Designing a nanobody against a Chloroflexota thioredoxin-like protein

A phenylalanine in a loop is the landmark of this site on a thioredoxin-like fold domain-containing protein from Chloroflexota. Nothing described here has been made or tested: the structures and the effects on binding are all predictions.

Target sequence: MPTAASMIGQEHQITIYVAKHCTTCDYSYQVAEEIRRKFPHVQVRIVDLEQTTEVIPEIVFATPTYLLDGRVWSLGNPSPAHVEQTLSPLTRKRNGKVDR

Starting nanobody (VHH): QVQLQESGGGLVQAGGSLRLSCAASGNFYRIAGAGWYRQAPGKERELVAGIDSSGNTNYADSVKGRFTISRDNAKNTVYLQMNSLKPEDTAVYYCAVIVSLYSSDTDLDFYWGQGTQVTVSS

Co-folded model of the target and the binder:
């Protein structure tokens, strides 16, 4: 059975992979800021493929690419509706108020 | 519930050409994006070419000008045209696809192929 501490301690992460020669990636920084502002329970991290020393997941074959909790979520910048549709239900689960 | 069938590999002389195919089947709406990877013996698997949902392509420096990724949405198939092949292109080639379950591309899944051998002799 989950404890209250275990349910409160779960967070969600979006990782955005970008590159300098990616013309639509400038908008990705705006998307990141909007997600941080509207969904503070979601950690947003931007990884520049040309500057990182991290191992890049093999699922990333184009930029921008958005992973949510390690799974591909958007190829290219998501629409505001796509962001809302995905992240609003996660807000309900963060506080343990939605249990199904 | 998605299966990938790779074909088109084999043995070819240096300077020759091959066309790899990766046909996706199963329960999905469309291929949203795809990549071709290769792994030579004793090396890590590397991305060779990618194509996104808008049709934008990218290539590893070692294959630019020689390889072309493309797709046929009606056949749910992704291709890699490999021209001017060199012995160093010898590897197992893997396709990978991201599929969407719905027309809105809001539910994406990622799948690997099983690989096809390409051997380029000098």
């Amino acid at each position: 059975m989950p404890t209250a501490a275990s349910m409160i301690g779960q967070e969600h992460q979006i990782t955005i992979y970008v590159a300098k020669h990616c013309t639509t990636c400038d908008y990705s920084y705006q998307v990141a800021e909007e997600i941080r502002r509207k969904f503070p329970h979601v950690q947003v991290r931007i990884v520049d493929l040309e500057q990182t020393t991290e191992v890049i997941p093999e699922i990333v074959f184009a930029t921008p690419t958005y992973l949510l909790d390690g799974r591909v979520w958007s190829l290219g910048n998501p629409s505001p509706a796509h962001v809302e549709q995905t992240l609003s239900p996660l807000t309900r689960k963060r506080n343990g108020k939605v249990d199904r | 519930q998605v299966q990938l069938q790779e074909s088109g590999g084999g043995l070819v002389q240096a300077g020759g050409s091959l066309r790899l195919s990766c046909a996706a089947s199963g329960n999905f709406y469309r291929i949203a994006g795809a990549g071709w990877y290769r792994q030579a013996p004793g090396k890590e698997r590397e991305l060779v070419a990618g194509i996104d949902s808008s049709g934008n392509t990218n290539y590893a420096d070692s294959v630019k000008g020689r390889f072309t990724i493309s797709r046929d949405n009606a056949k749910n198939t992704v291709y890699l045209q490999m021209n001017s092949l060199k012995p160093e292109d010898t590897a197992v080639y893997y396709c990978a696809v991201i599929v969407s379950l719905y027309s809105s591309d809001t539910d994406l899944d990622f799948y690997w192929g099983q690989g096809t051998q390409v051997t380029v002799s000098s």

Residues are numbered sequentially along each chain, not by an antibody scheme. At the start, that phenylalanine, target Phe61, lies against binder Leu47 and Ile98. The binder's framework meets target Glu58, while its CDR3 loop reaches target Ile59, Val72, Leu75 and His82. Each variant mutates the working design, the best binder so far, and is compared with it.

1. Is the D52Y+D105P+T106S variant better, worse or a tie? Result: Better in predicted binding, so it becomes the working design. In CDR2, Asp52 only grazes target Ala62, whereas Tyr52 rests against target Phe61, Ala62 and Leu75 and hydrogen-bonds to Thr65 and the backbone of Phe61 and Ala62. Binder Asn56 gains hydrogen bonds to target Thr24 and the Thr63 backbone. In CDR3, Pro105 settles on target His82 as Ser106 eases away, and Leu108 loses target Ser74. Tyrosine's ring and hydroxyl probably suit this partly greasy, partly polar patch, though its effect is not isolated.

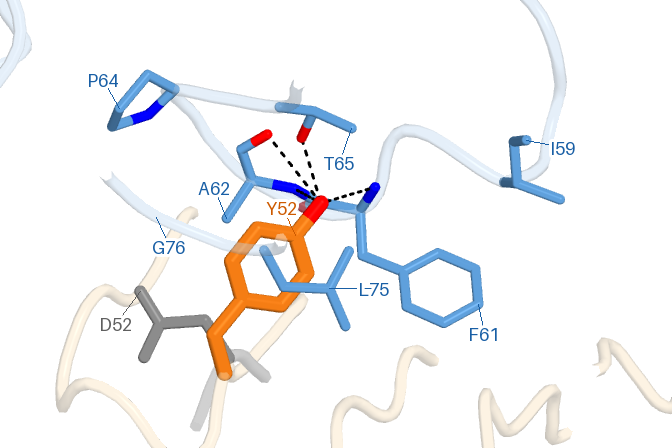
D52Y, with the old side chain in gray, the new one in orange, and target residues including Phe61, Ala62, Thr65 and Leu75 in blue. Here and below, any dashes link polar atoms that lie close in one sampled model; the text follows the consensus of the predictions, so the two can differ.

2. Does G33A+G50M leave the nanobody binding better or worse? Result: Far worse, by prediction. Gly33 in CDR1 and Gly50 in CDR2 both skim target Phe61. The variant has no reliable modelled position on the target, so its contacts are unknown, but side chains here may fill space that the target's ring needs.

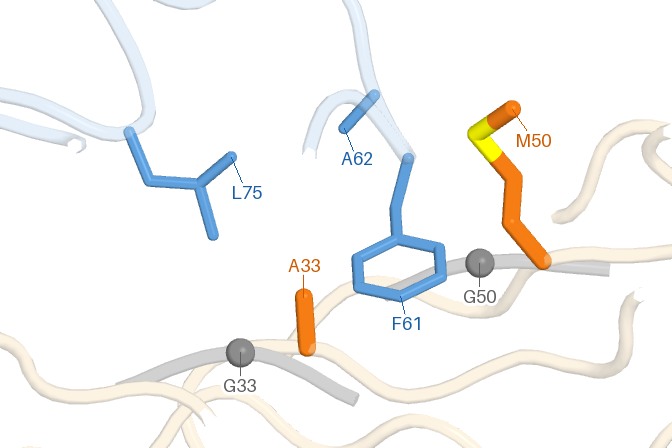
G33A+G50M beside target Phe61, Ala62 and Leu75.

3. Is binding better after A32I+N56T, or not? Result: Not better; it is computed to be much worse, with no dependable complex. Asn56 in CDR2 hydrogen-bonds to target Thr24 and the Thr63 backbone, which the shorter threonine may not reach. Isoleucine also adds bulk in CDR1, where Ala32 brushes target Leu75. Either change could be responsible.

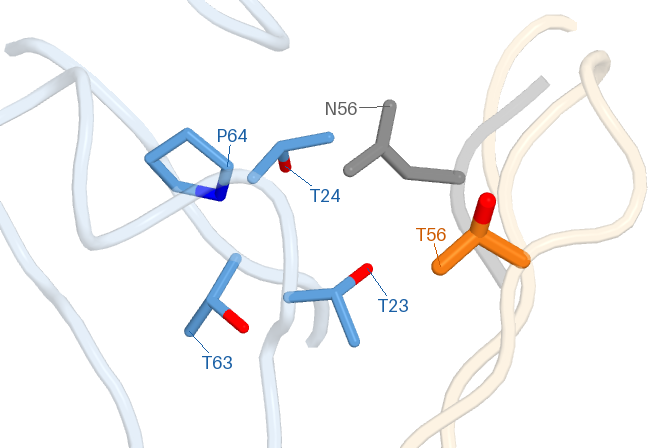
N56T with target Thr23, Thr24, Thr63 and Pro64.

4. What is the verdict on G35M+I98S: tighter, looser or the same? Result: Far looser in the prediction, which cannot place the binder with confidence. Ile98 in CDR3 nestles among target Ile59, Phe61 and Leu75, a hydrophobic cluster that a small, polar serine would cover poorly. Methionine in place of CDR1's Gly35 may also crowd target Phe61.

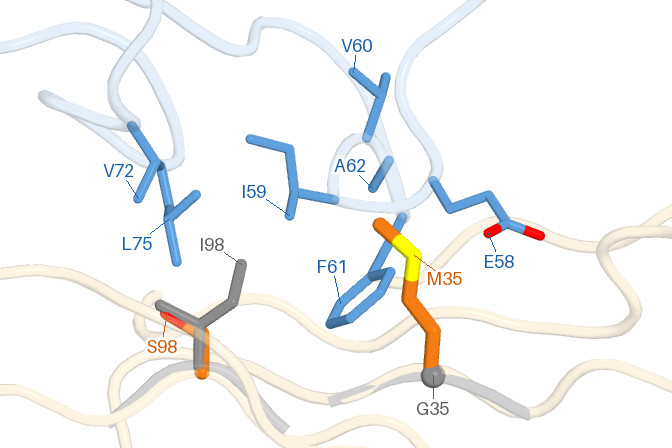
G35M+I98S laid onto the earlier design's pose, near target Ile59, Phe61 and Leu75.

5. Would you expect G50F+S54N to loosen the binder's hold? Result: Yes, the predicted hold loosens greatly, and the binding geometry becomes uncertain. Both positions are in CDR2, with Gly50 next to target Phe61 and Ser54 at the edge of target Leu75 and Gly76. As with G50M, a large side chain replaces the glycine, again suggesting too little room.

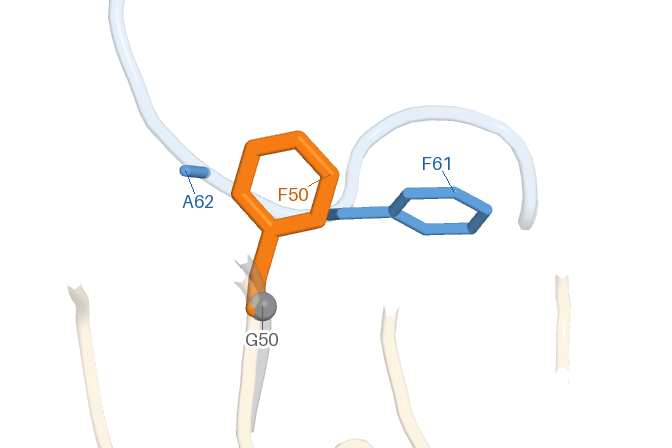
G50F overlaid on the earlier design's pose, with target Phe61 and Ala62.

6. After Y52P+L108V, does binding go down? Result: Yes, predicted binding drops steeply, and no trustworthy arrangement emerges. Proline has neither the aromatic ring nor the hydroxyl with which binder Tyr52 engages target Phe61, Ala62 and Thr65, and it may distort CDR2. Valine also shortens CDR3's Leu108, which leans on target Val72 and Trp73.

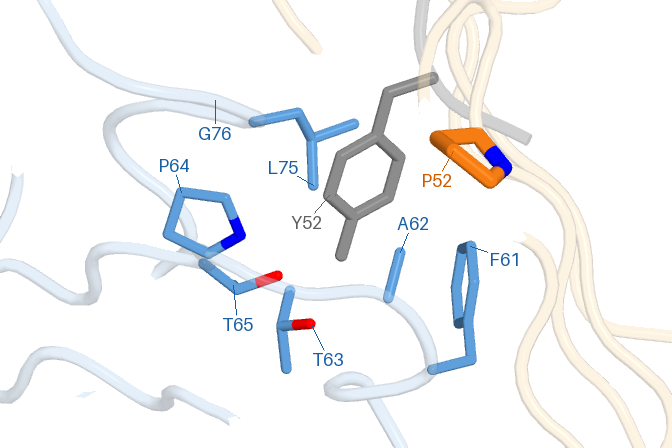
Y52P among target Phe61, Ala62, Thr65 and Leu75.

7. Which tag fits N58I+I98F: better, worse or tie? Result: Worse by a wide predicted margin, with the binder's placement unresolved. Asn58 in CDR2 touches target Ala62 and hydrogen-bonds to the Phe61 backbone, a bond that isoleucine's side chain cannot make. Phenylalanine keeps binder position 98 hydrophobic but may be too large for the space between target Ile59, Phe61 and Leu75.

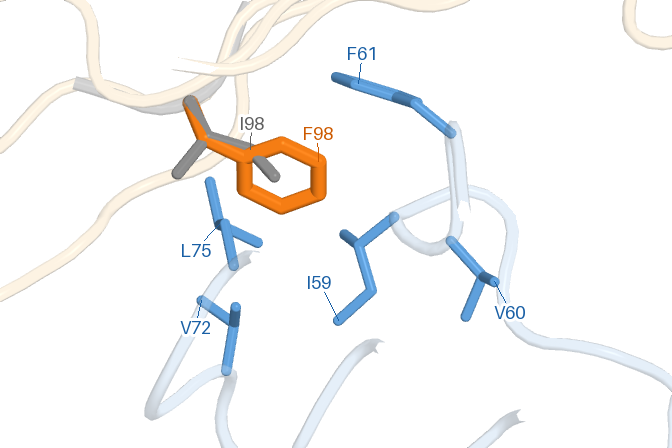
I98F set on the earlier design's pose, with target Ile59, Phe61, Val72 and Leu75.

8. Does the nanobody bind better or worse with N58D+I98T? Result: Much worse, as computed, and no convincing complex forms. Unlike binder Asn58, aspartate cannot donate a side-chain hydrogen bond to the target's backbone, and it brings a charge. Threonine is branched like binder Ile98 but smaller and more polar, probably a poor match for target Phe61 and Leu75.

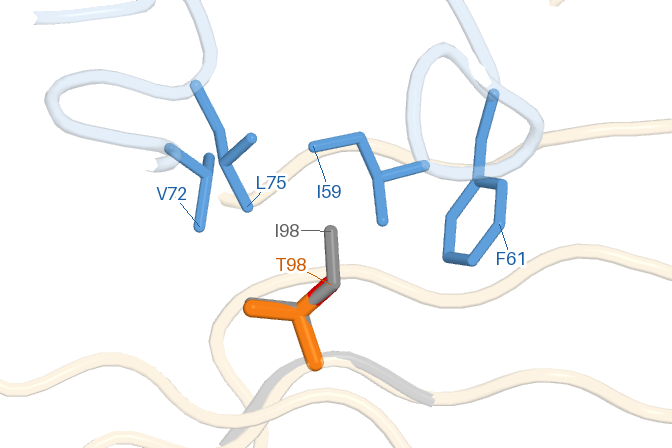
I98T superimposed on the earlier design's pose, facing target Ile59, Phe61, Val72 and Leu75.

9. Is binding better after I98L+L108V+F110I, or not? Result: Not better; it is predicted to be about unchanged, and the working design stays. In CDR3, Leu98 keeps isoleucine's partners, Val108 keeps target Val72 but loses Trp73, and Ile110 keeps target Phe61 while trading Ile59 for Glu58. Binder Asn58 loses its hydrogen bond, and Pro105 slips off target His82. These hydrophobic swaps seem tolerable together, which points to Y52P as the likelier problem in variant 6.

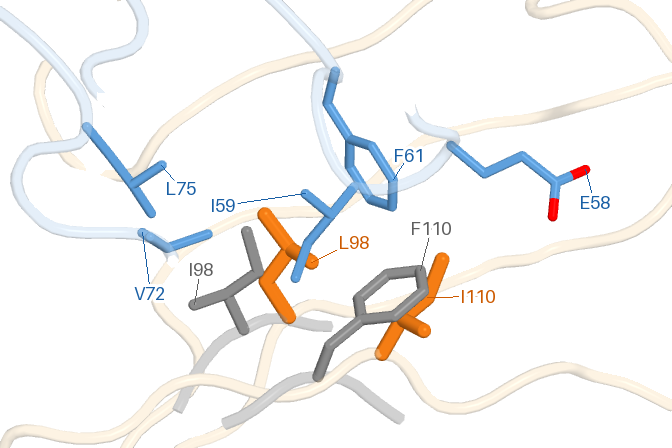
I98L+F110I with target Glu58, Ile59, Phe61, Val72 and Leu75.

10. Tighter, looser or the same with G50M+N58M+F110R? Result: Much looser, by prediction, with no well-defined fit. Arginine puts a charge where binder Phe110 covers target Ile59 and Phe61, and Met58 lacks the amide that bonds to the target's backbone. Binder Gly50 again gains a large side chain. Any of these could explain the loss.

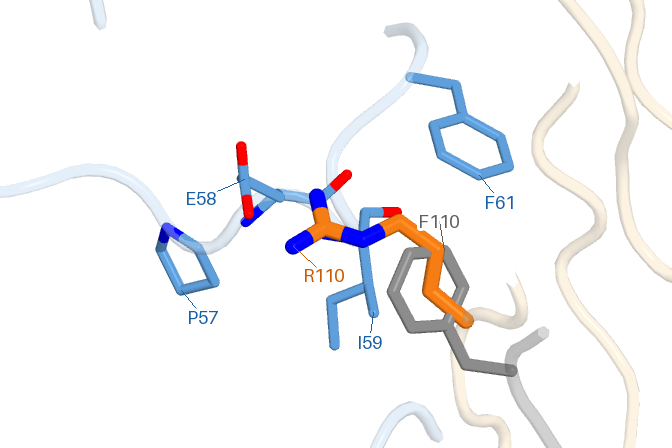
F110R laid onto the earlier design's pose, near target Glu58, Ile59 and Phe61.

11. Would you expect G33E+Y52L+F110M to loosen the hold on the target? Result: Yes, the modelled hold is far weaker, and the new contacts cannot be read reliably. Glutamate at binder position 33 brings bulk and charge beside target Phe61 and Leu75, while leucine cannot reproduce the hydrogen bonds of binder Tyr52. F110M, facing target Ile59 and Phe61, is chemically milder, but its share is unknown.

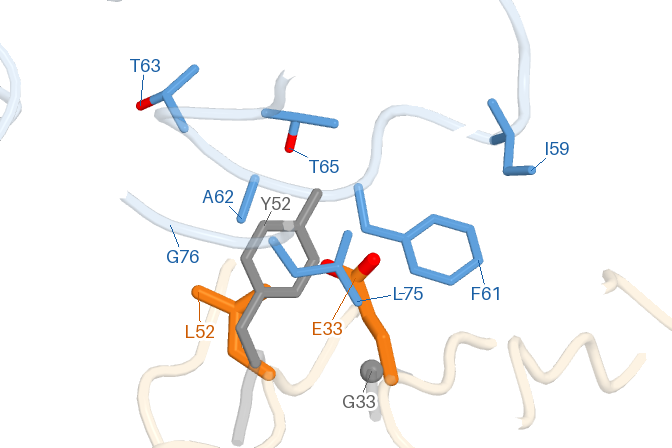
G33E+Y52L beside target Phe61, Ala62, Thr65 and Leu75.

12. Does binding go down after A34Y+I98F? Result: Yes, it falls sharply in the prediction, leaving no credible bound structure. Ala34 in CDR1 makes only faint contact with target Phe61, and binder Ile98 already fits against that ring. Aromatic replacements may overfill the region, consistent with variant 7, although I98F has company in both cases.

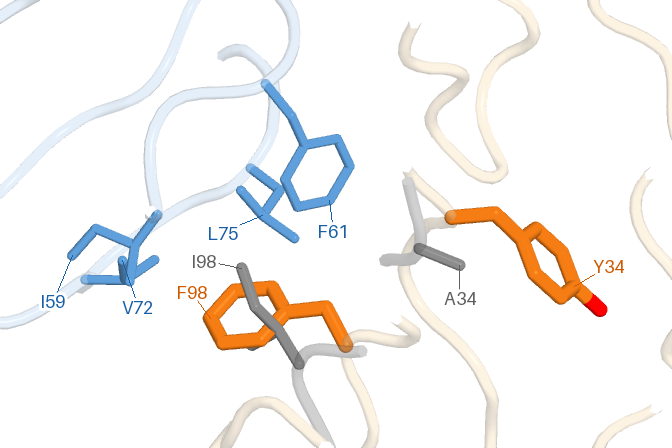
A34Y+I98F with target Ile59, Phe61, Val72 and Leu75.

13. Is L108I+F110Q better, worse or a tie? Result: Far worse in computed binding. Where binder Leu108 lies against target Val72 and Trp73, Ile108 scarcely reaches Val72. Binder Gln110 keeps target Ile59 but loses Phe61. Since variant 9 tolerates smaller hydrophobic residues at both positions, the polar glutamine and the thinner cover of target Val72 are plausible causes.

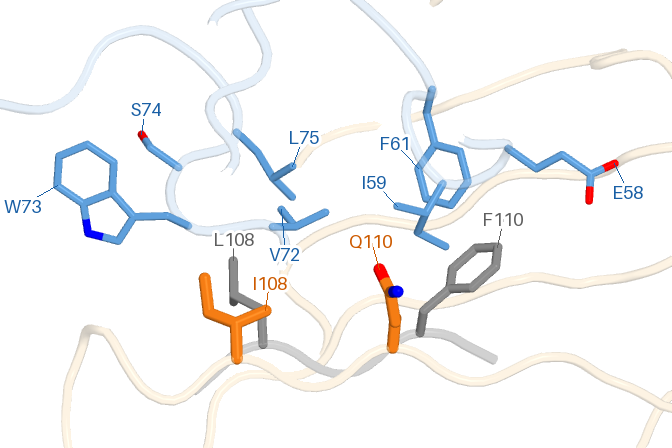
L108I+F110Q near target Ile59, Phe61, Val72 and Trp73.

14. Does V97I+F110G leave binding better or worse? Result: Far worse, as predicted, with the binder's position in doubt. Glycine removes the whole side chain that binder Phe110 lays on target Ile59 and Phe61, probably leaving a gap and a more flexible CDR3. Binder Val97 hardly meets target Phe61, though enlarging it could contribute.

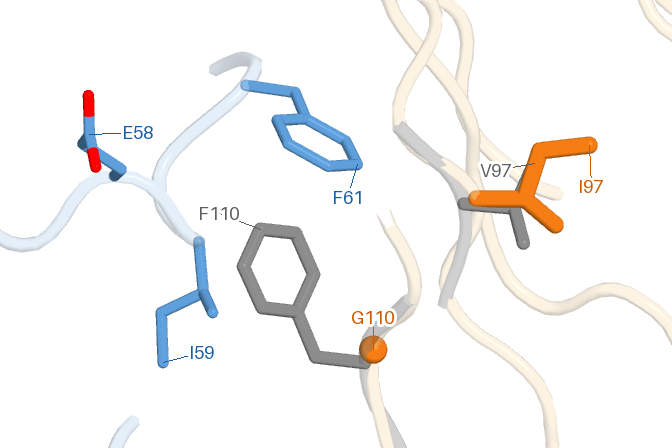
V97I+F110G overlaid on the earlier design's pose, with target Glu58, Ile59 and Phe61.

15. Is binding better after Y102S+L108F, or not? Result: Better, yes, by prediction, and both mutations join the working design. Binder Leu108 contacts target Val72 and Trp73, whereas Phe108 spans target Val72 and Leu75. Binder Ser106 now rests on target Trp73 and hydrogen-bonds to its backbone and to target His82. Neither tyrosine nor serine at binder position 102 makes lasting contact. The broad ring of Phe108 may seat CDR3 better along the target's strand, though Ser102 could help indirectly.

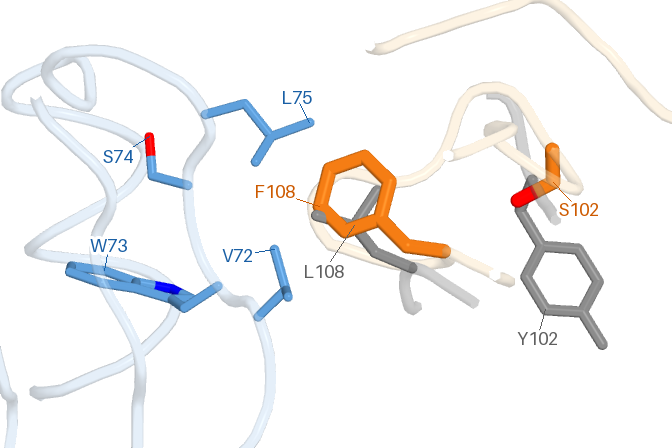
Y102S+L108F with target Val72, Trp73, Ser74 and Leu75.

16. What is the verdict on I98L+F108M: tighter, looser or the same? Result: Looser in the model, so neither mutation is kept. Binder Leu98 retains target Phe61 and Leu75 but exchanges Ile59 for Val72. Binder Met108 touches target Val72 and Leu75, just as phenylalanine does. The contacts explain little here, although a flexible methionine may fit less snugly than a rigid ring.

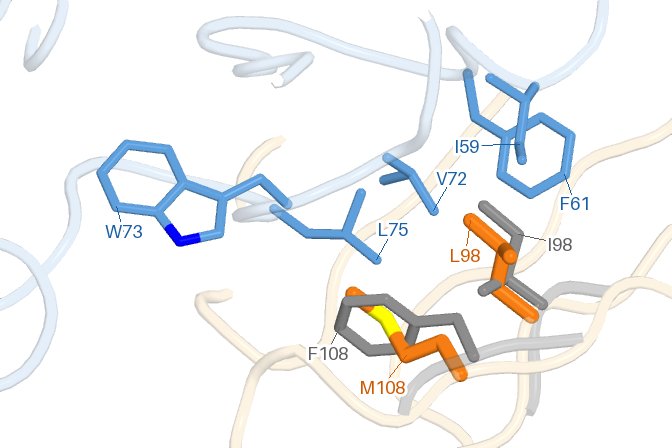
I98L+F108M among target Ile59, Phe61, Val72 and Leu75.

17. Would you expect S54N+D109G to loosen the binder's hold? Result: No, the predicted hold tightens, and this becomes the working design. Asn54 in CDR2 only brushes target Leu75 and Gly76, much as serine brushes Leu75. In CDR3, Asp109 forms a salt bridge with target Arg71 in the starting design but has no persistent contact by this stage, and neither does Gly109. The contacts do not explain the gain. Tolerance of S54N here does suggest that G50F is the trouble in variant 5.

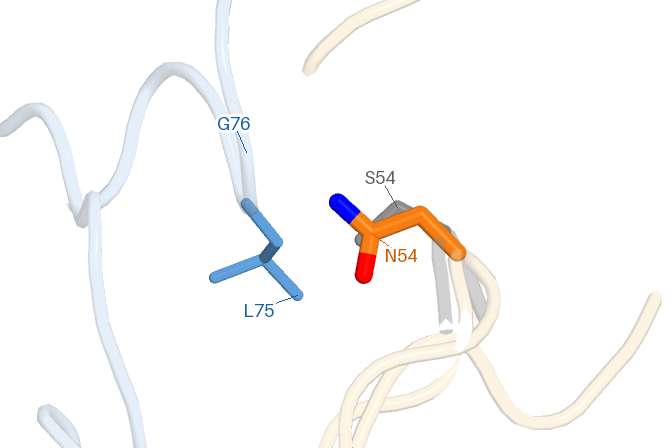
S54N beside target Leu75 and Gly76.

The best design overall carries D52Y+S54N+Y102S+D105P+T106S+L108F+D109G. It is predicted to bind far better than the start, with a confidently modelled interface.

Final sequence: QVQLQESGGGLVQAGGSLRLSCAASGNFYRIAGAGWYRQAPGKERELVAGIYSNGNTNYADSVKGRFTISRDNAKNTVYLQMNSLKPEDTAVYYCAVIVSLSSSPSDFGFYWGQGTQVTVSS

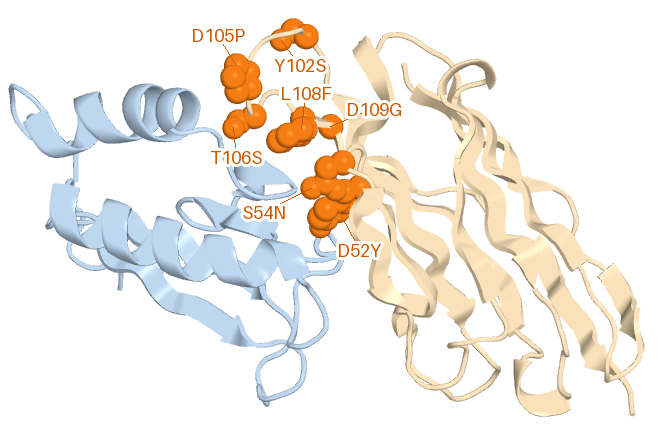
The whole final complex, with the target in pale blue, the binder in pale orange and the side chains that differ from the start as orange spheres.

What does this target want from a binder? The predictions favor a close hydrophobic fit around target Phe61, supplied by binder Tyr37, Leu47, Tyr52, Ala96, Ile98 and Phe110. Position 98 suits a medium aliphatic side chain, and position 110 a substantial hydrophobic one. Next to them, the predictions prefer an aromatic Phe108 over target Val72 and Leu75.

They also favor polar anchors around that core. Binder Tyr52, Asn56 and Asn58 hydrogen-bond to the target's backbone from Phe61 to Thr63. Binder Ser106 bonds to target Trp73 and His82, with Pro105 resting on that histidine. Framework Tyr37, Arg45 and Trp112, never varied here, hold target Glu58, the arginine through a salt bridge.

Because the mutations come in groups, blame for any one is an inference. Still, the predictions argue against enlarging the small binder residues at positions 32 to 35 and 50, removing the hydrogen-bonding groups of Tyr52, Asn56 or Asn58, making position 98 polar or aromatic, or putting glycine or a polar or charged residue at position 110.